How does a protein grip a surface where exposed strand backbone and greasy side chains lie among charged groups that are comfortable in water? Any polar group it buries gives up that water and needs a new partner. This is the problem posed by our target, a bacterial UspA domain-containing protein, and the binder is a nanobody.

The target sequence: MNIVVAYRKSHLHTKLLEEAIKQARTSEGTIHLITSLPGGPRQSVEELDESQNALDEAVQIVEKENIPCEAHLLVRGQSSGEDIVQFAQEHDAGLIIIGVEKKSKVGKFIMGSTAQHVVLQADCPVFTVK

The starting nanobody: QVQLVESGGGSVQPGESLRLSCQASGRSISNDIIAWYRQAPGKQRELVARIDAAGITAYGDSAWGRFTISRDNTRNTVYLQMTSLNVEDTAVYYCNGKHINLERGLDITIYWGRGTQVTVSS

Here is the predicted structure of the unmutated complex.
């Protein structure tokens, strides 16, 4: 089974990887870590480098657990939600794992535009990590 | 999906040589950037050598002048020839690959092998 993880280095990154590893063990699956950046004239080289480094570190964490893993840095001129759903369709994913962060100053749990798009448009189950 | 398998590691004495191999399967890596990294216990992972699709190489400070990276695309394999080994070269050596696709914007695929141990001891 192909497992797609919407990955970025954040306070959730450990939980994302732990859940992905757990699901891959249960299904004898392969993990695909995806970072999607908007690109365009304002895309900095530093942000591309940082994203690649974060993905490199994450792949090694997964590979040390003896789980097949690839990372993908996508800059395709479309939204992160579109990139994630399209990638999952192209790779026949059986599961998408995505982080959802608390955004409200009043403590309400808010789902960002990327997570909303993935939940509504994905053709496979979506596992949210908080 | 590309799988990388490192081989050629082992125990040697200072001054000796080893040749590491990184064999790829799943698809051709002839258009990929392939690198060797190493990590000694308690230390950060460091670049040893890198080779791109055109055969252009780069070396980390610790490897310069002693190590040579090369590729054989007919065998889907990248090599690291290590000479004049010393105790500080003791580490796990990892093969890394990057594939860059520009057809639909930028799409970078990153993959790693599981490593091979090199031990240099007197």
């Amino acid at each position: 089974m192909n497992i797609v993880v919407a990955y970025r280095k954040s306070h959730l990154h450990t939980k994302l990887l732990e859940e992905a590893i757990k699901q891959a063990r249960t299904s004898e699956g392969t993990i695909h870590l995806i970072t999607s950046l908007p690109g365009g004239p304002r895309q900095s080289v530093e942000e591309l480098d940082e994203s690649q480094n974060a993905l490199d570190e994450a792949v090694q964490i997964v590979e040390k657990e003896n789980i097949p893993c690839e990372a993908h840095l996508l800059v395709r001129g479309q939204s992160s939600g579109e990139d994630i759903v399209q990638f999952a369709q192209e790779h026949d994913a059986g599961l998408i794992i995505i982080g959802v962060e608390k955004k409200s100053k009043v403590g309400k749990f808010i789902m960002g535009s990327t997570a909303q798009h993935v939940v509504l448009q994905a053709d496979c189950p979506v596992f949210t990590v908080k | 999906q590309v799988q990388l398998v490192e081989s050629g590691g082992g125990s040697v004495q200072p001054g000796e040589s080893l040749r590491l191999s990184c064999q790829a399967s799943g698809r051709s890596i002839s258009n990929d950037i392939i690198a060797w990294y190493r990590q000694a216990p308690g230390k950060q992972r460091e670049l040893v050598a890198r080779i791109d699709a055109a055969g252009i190489t780069a070396y980390g400070d610790s490897a310069w002048g002693r190590f040579t990276i090369s590729r054989d695309n007919t065998r889907n394999t990248v090599y690291l020839q290590m000479t004049s080994l010393n105790v500080e070269d003791t580490a796990v050596y990892y093969c890394n690959g990057k594939h860059i696709n520009l057809e639909r914007g930028l799409d970078i695929t990153i993959y790693w092998g599981r490593g091979t141990q090199v031990t240099v001891s007197s």

Numbering runs sequentially along each chain, without an antibody scheme. Every structure and outcome here is a computed prediction, untested by experiment.

At the start, the binder's CDR3 loop lies along a target strand, with L106, I108 and I110 making backbone hydrogen bonds to target V75, L73 and A71. Binder K98 and framework W112 meet a neighboring helix. Each round edits CDR3 in the best design so far.

Binder L106 rests against target V75. Does L106G improve predicted affinity? No, it drops sharply, and the model cannot place the binder reliably. Glycine can still form backbone hydrogen bonds, so the likely costs are lost side-chain packing and a floppier loop.

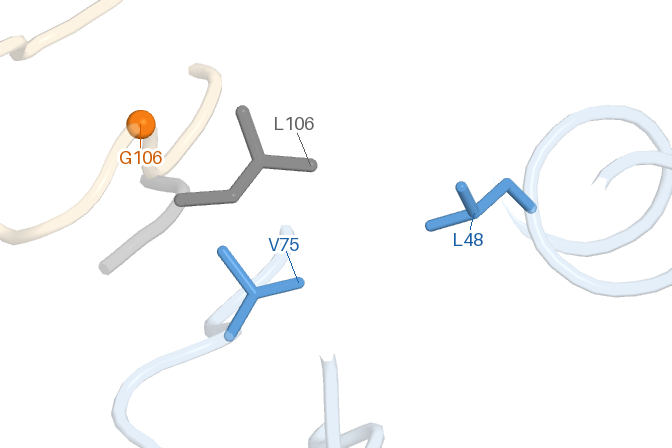
L106G near target L48 and V75, with the old side chain in gray, the new one in orange and target residues in blue. These views use one predicted model apiece and draw its polar contacts as dashes; some don't hold up in repeat predictions, and the text doesn't count them.

Binder R104 forms a salt bridge with target E90 near the like-charged R76, while binder I108 packs against target Q52 and L73. What should we expect from R104W with I108M? Binding is likely much impaired, with no dependable pose. Tryptophan gives up the charge pair and methionine replaces a branched strand former with a flexible chain; either could be responsible.

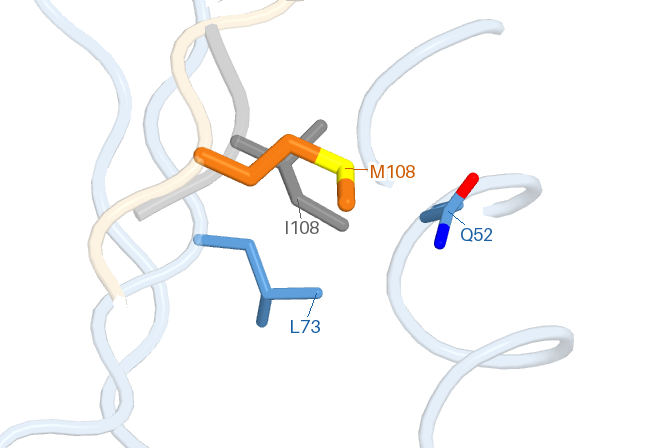
I108M beside target Q52 and L73.

The side chain of binder I110 leans on target D56. Is predicted binding stronger or weaker with I110M? Stronger, and the edit is kept. Methionine retains the backbone bond and packs against target Q52, L55 and A71, perhaps because its longer chain reaches more nonpolar surface. Binder K98 also gains a hydrogen bond to target Q52, and W112 gains one to D56.

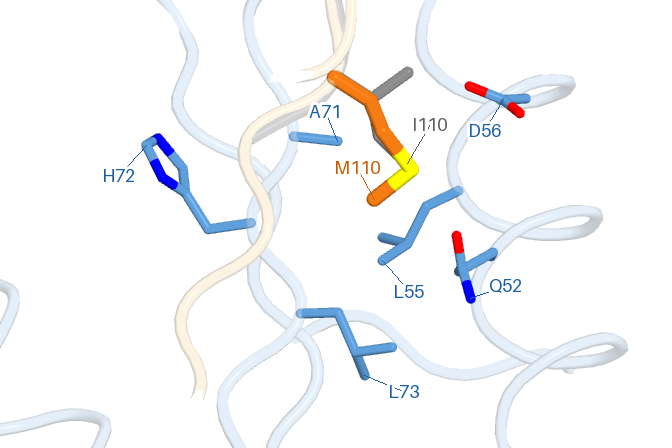
I110M among target Q52, L55, D56 and A71.

Binder G105 only grazes target V75 and R76. Does G105R raise the modelled affinity? No, it falls steeply, and no trustworthy pose emerges. Arginine would bring bulk and positive charge near target R76, though the loop may simply need glycine's backbone freedom.

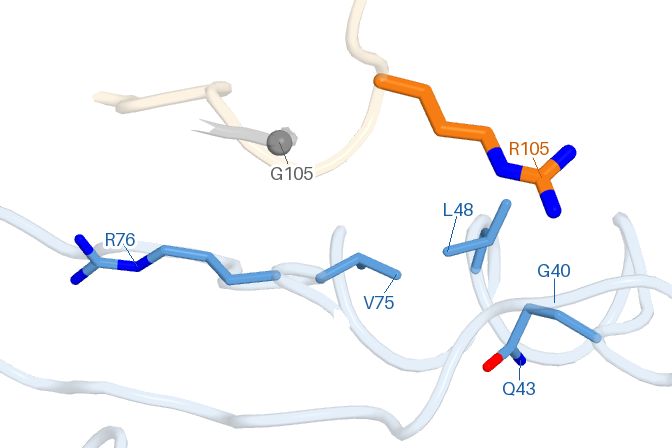
G105R laid onto the earlier design's pose, near target Q43, L48, V75 and R76.

Binder I108 sits against target L73, and M110 against Q52, L55 and A71. How should I108R with M110S compare with the best design so far? Binding is likely far poorer, and the binder's placement becomes uncertain. A charge beside leucine and a much smaller side chain at 110 could both undermine the nonpolar packing.

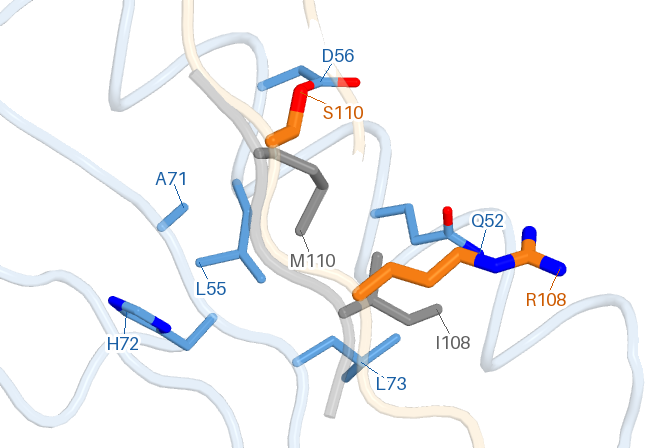
I108R and M110S laid onto the earlier design's pose, near target Q52, L55, A71 and L73.

Binder M110 still covers target Q52, L55 and A71. Which word fits the predicted binding of M110H, stronger or weaker? Weaker, by a wide margin. Histidine keeps the backbone bond and hydrogen bonds to target Q52 and D56, but it no longer packs on L55 or A71, and binder K98 loses its bond to Q52. New polar contacts apparently fail to repay the lost packing, a reminder that a hydrogen bond must compete with water.

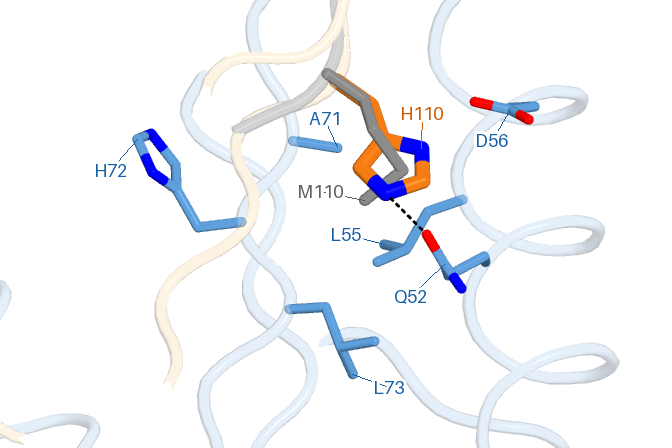
M110H among target Q52, L55, D56 and A71.

Return to binder G105, at the fringe of target V75 and R76. Does G105D help the computed affinity? No, it drops heavily, leaving no reliable pose. Aspartate could in principle pair with R76, but since both charges fare badly here, space or backbone shape seems the likelier issue.

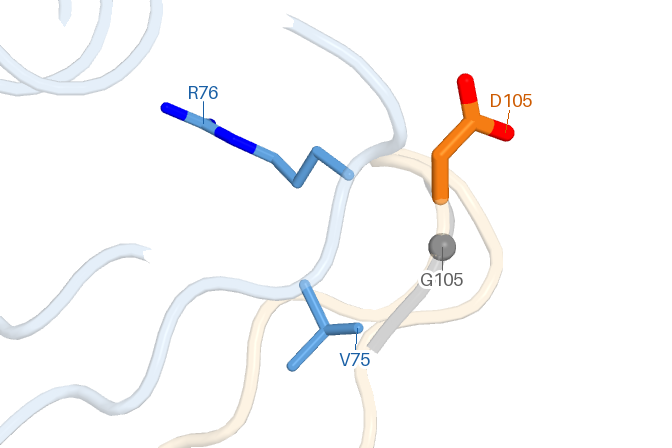
G105D beside target V75 and R76.

Binder L106 contacts target V75, and M110 contacts Q52, L55 and A71. What is the outlook for L106Y with M110H? Binding is likely greatly impaired, with no convincing arrangement of the complex. Histidine is already costly alone, so this round says little about tyrosine.

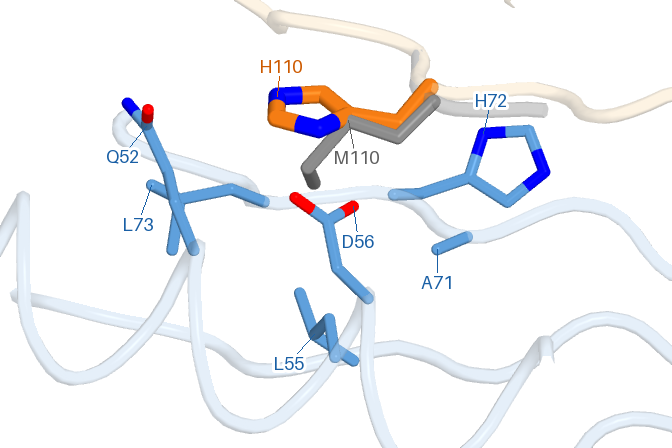
M110H, from the variant that also carries L106Y, near target Q52, L55 and A71.

In the best design so far, binder K98 hydrogen bonds to target Q52 and binder D107 lies against target L74. Do K98Q and D107L together make predicted binding stronger or weaker? Much weaker, and the model settles on no clear pose. Leucine might suit L74, but the edits remove charges that, in the starting design, pair with target D56 and R76. Either loss may matter.

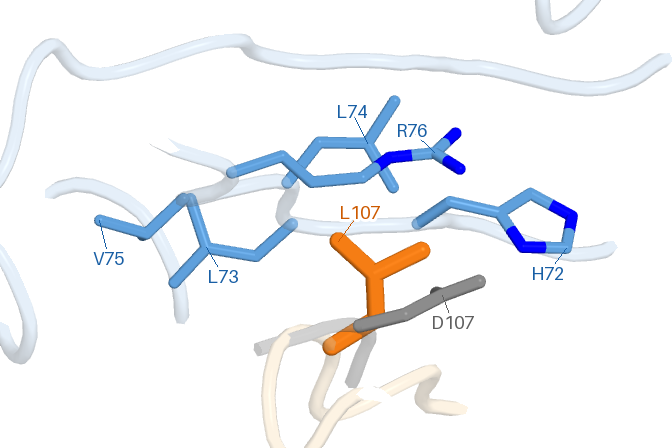
D107L laid onto the earlier design's pose, near target L74, V75 and R76.

Binder G105 still just brushes target V75 and R76. Does G105S improve the expected affinity? No, it falls a long way, again without a dependable pose. Even a small, neutral side chain is costly, which suggests a tight space or a turn that only glycine makes comfortably. Its slight contacts alone would not explain this.

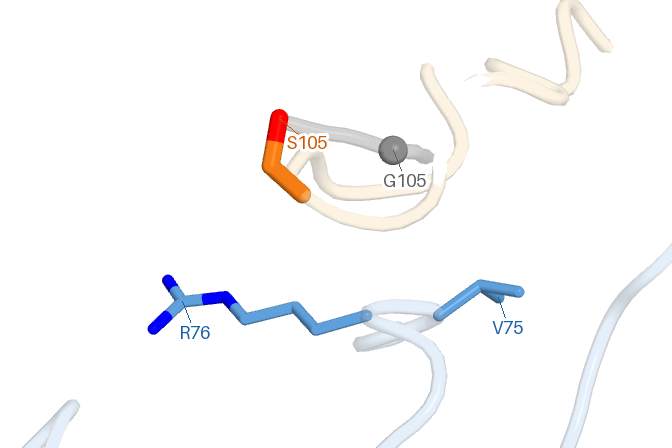
G105S beside target V75 and R76.

Binder K98 bonds to target Q52, and binder L106 packs against target V75. How should K98R with L106F fare? Binding is likely improved, and both edits are carried forward. Arginine forms a salt bridge with target D56, while phenylalanine preserves the backbone bond and packing at V75. Binder R104 now also packs against target R76 and E90, and binder Q1 against target T30. The charge pair and the broader nonpolar face are both plausible contributors, but neither is tested alone.

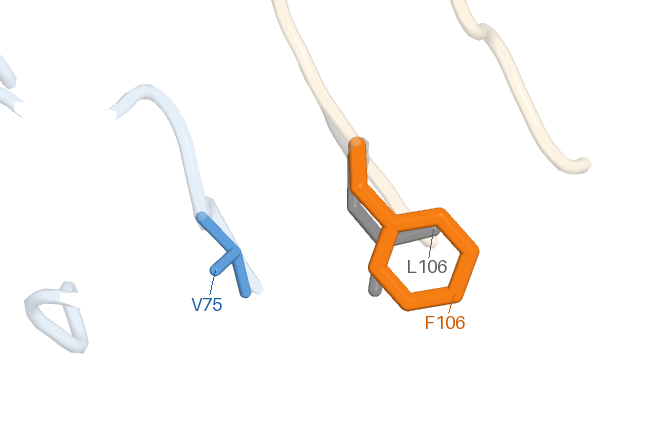
L106F beside target V75.

Binder I108 packs on target Q52 and L73 and bonds to the L73 backbone, while binder Y111 hardly reaches target E70. Is predicted binding stronger or weaker with I108P and Y111N? Far weaker, with the binder's position unresolved. Proline lacks the amide hydrogen used in strand pairing, making it the natural suspect, although losing tyrosine could also unsettle the loop.

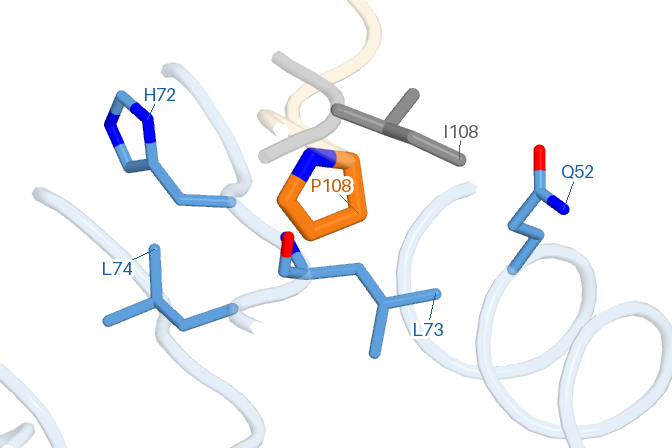
I108P laid onto the earlier design's pose, near target Q52, H72, L73 and L74.

Binder D107 rests on target L74 and forms a salt bridge with R76; its neighbor I108 meets target Q52 and L73. Do D107Y and I108V improve modelled affinity? No, it drops substantially, and no credible pose is found. Tyrosine forfeits the salt bridge and valine shortens the packing side chain, but their effects cannot be separated.

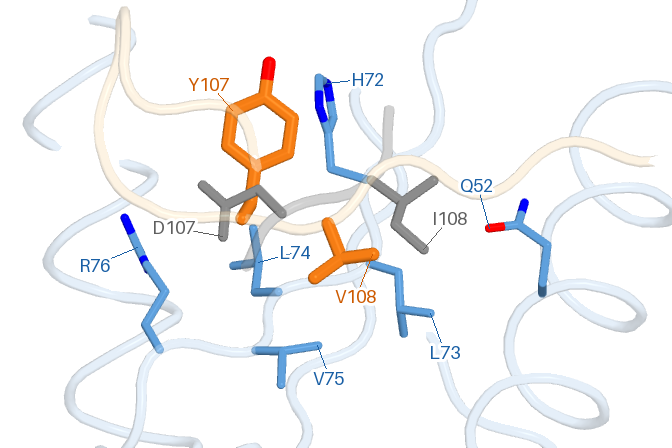
D107Y and I108V near target Q52, L73, L74 and R76.

Binder R98 pairs with target D56, and binder R104 pairs with target E90 while lying against R76. What should follow from R98H with R104E? Binding is likely severely impaired, and the pose is uncertain. Glutamate might welcome R76 but would face the acidic E90, and histidine is shorter than arginine and mostly neutral. Both salt bridges are probably lost.

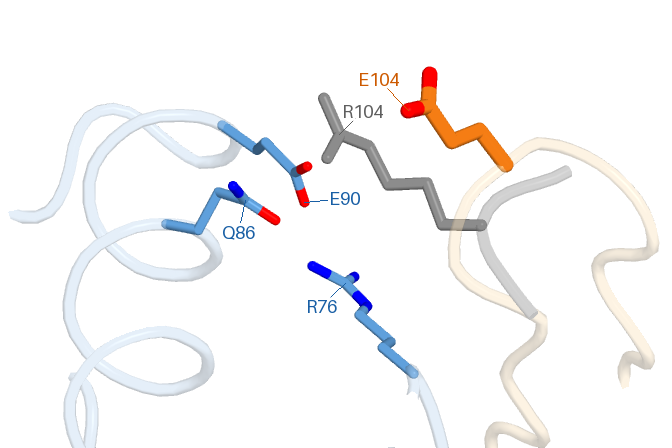
R104E laid onto the earlier design's pose, near target R76, Q86 and E90.

Binder M110 now touches target Q52, L55, D56, A71 and H72. Is predicted binding stronger or weaker with M110I, which restores the original residue? Stronger, and the edit is kept. Isoleucine packs against Q52 and L55 and holds the backbone bond to A71, while binder R104 loses its packing on target E90. These contacts do not explain the gain. Since methionine is favored before R98 and F106 arrive, the preference seems to depend on the surrounding residues.

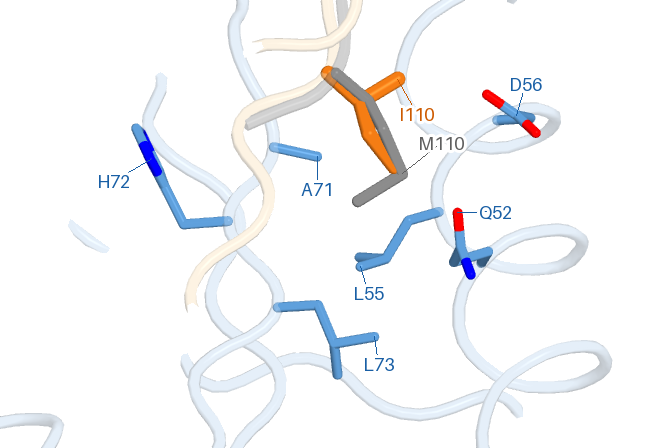
M110I among target Q52, L55, D56 and A71.

Binder I110 now nestles against target Q52 and L55. Does I110H improve predicted affinity? No, it declines sharply, and the binder cannot be placed with confidence. Histidine fares poorly in this background too, which supports the idea that the position wants a nonpolar side chain.

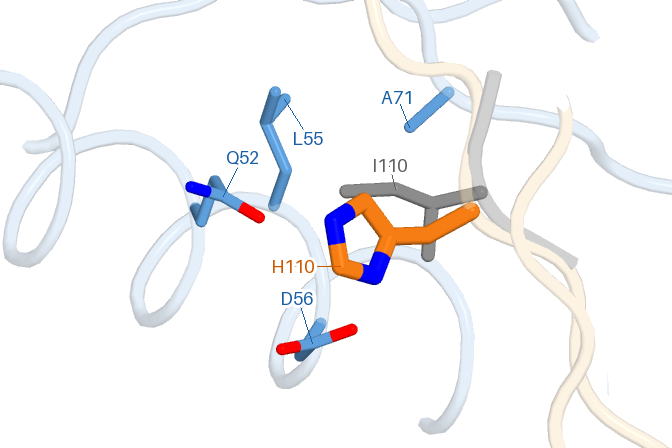
I110H laid onto the earlier design's pose, near target Q52, L55, D56 and A71.

The best design overall therefore comes from the M110I round and differs from the start only by K98R and L106F. It is predicted to bind far better than the start, with a confidently modelled interface.

Its sequence: QVQLVESGGGSVQPGESLRLSCQASGRSISNDIIAWYRQAPGKQRELVARIDAAGITAYGDSAWGRFTISRDNTRNTVYLQMTSLNVEDTAVYYCNGRHINLERGFDITIYWGRGTQVTVSS

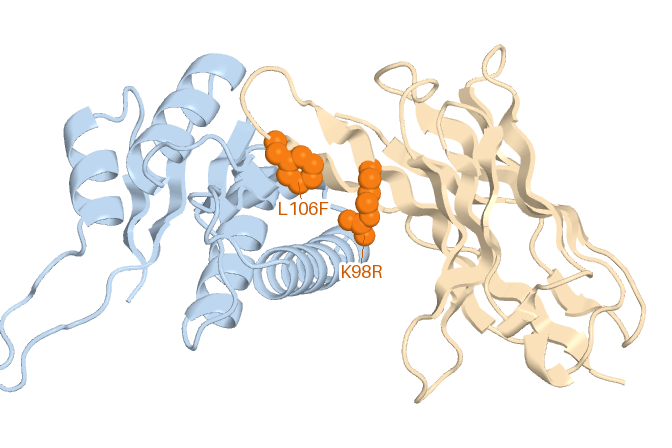
The final complex, with the target in pale blue, the binder in pale orange and the side chains that differ from the start as orange spheres.

So what does this target want? The predictions favor a CDR3 whose backbone pairs with target V75, L73 and A71 through binder positions 106, 108 and 110, each carrying a substantial nonpolar side chain. The best combination is phenylalanine, isoleucine and isoleucine, with methionine also workable at 110. Around that core, they favor binder R98, R104 and D107 opposite target D56, E90 and R76, although these charges are only ever edited alongside other positions. Binder T109 against target H72, and framework W112 against D56, V59 and Q60, add contacts that no edit tests.

The predictions argue most directly against replacing binder G105, stripping the side chain from 106 or placing histidine at 110. With less certainty, they also discourage changing I108 or giving up the flanking charge pairs.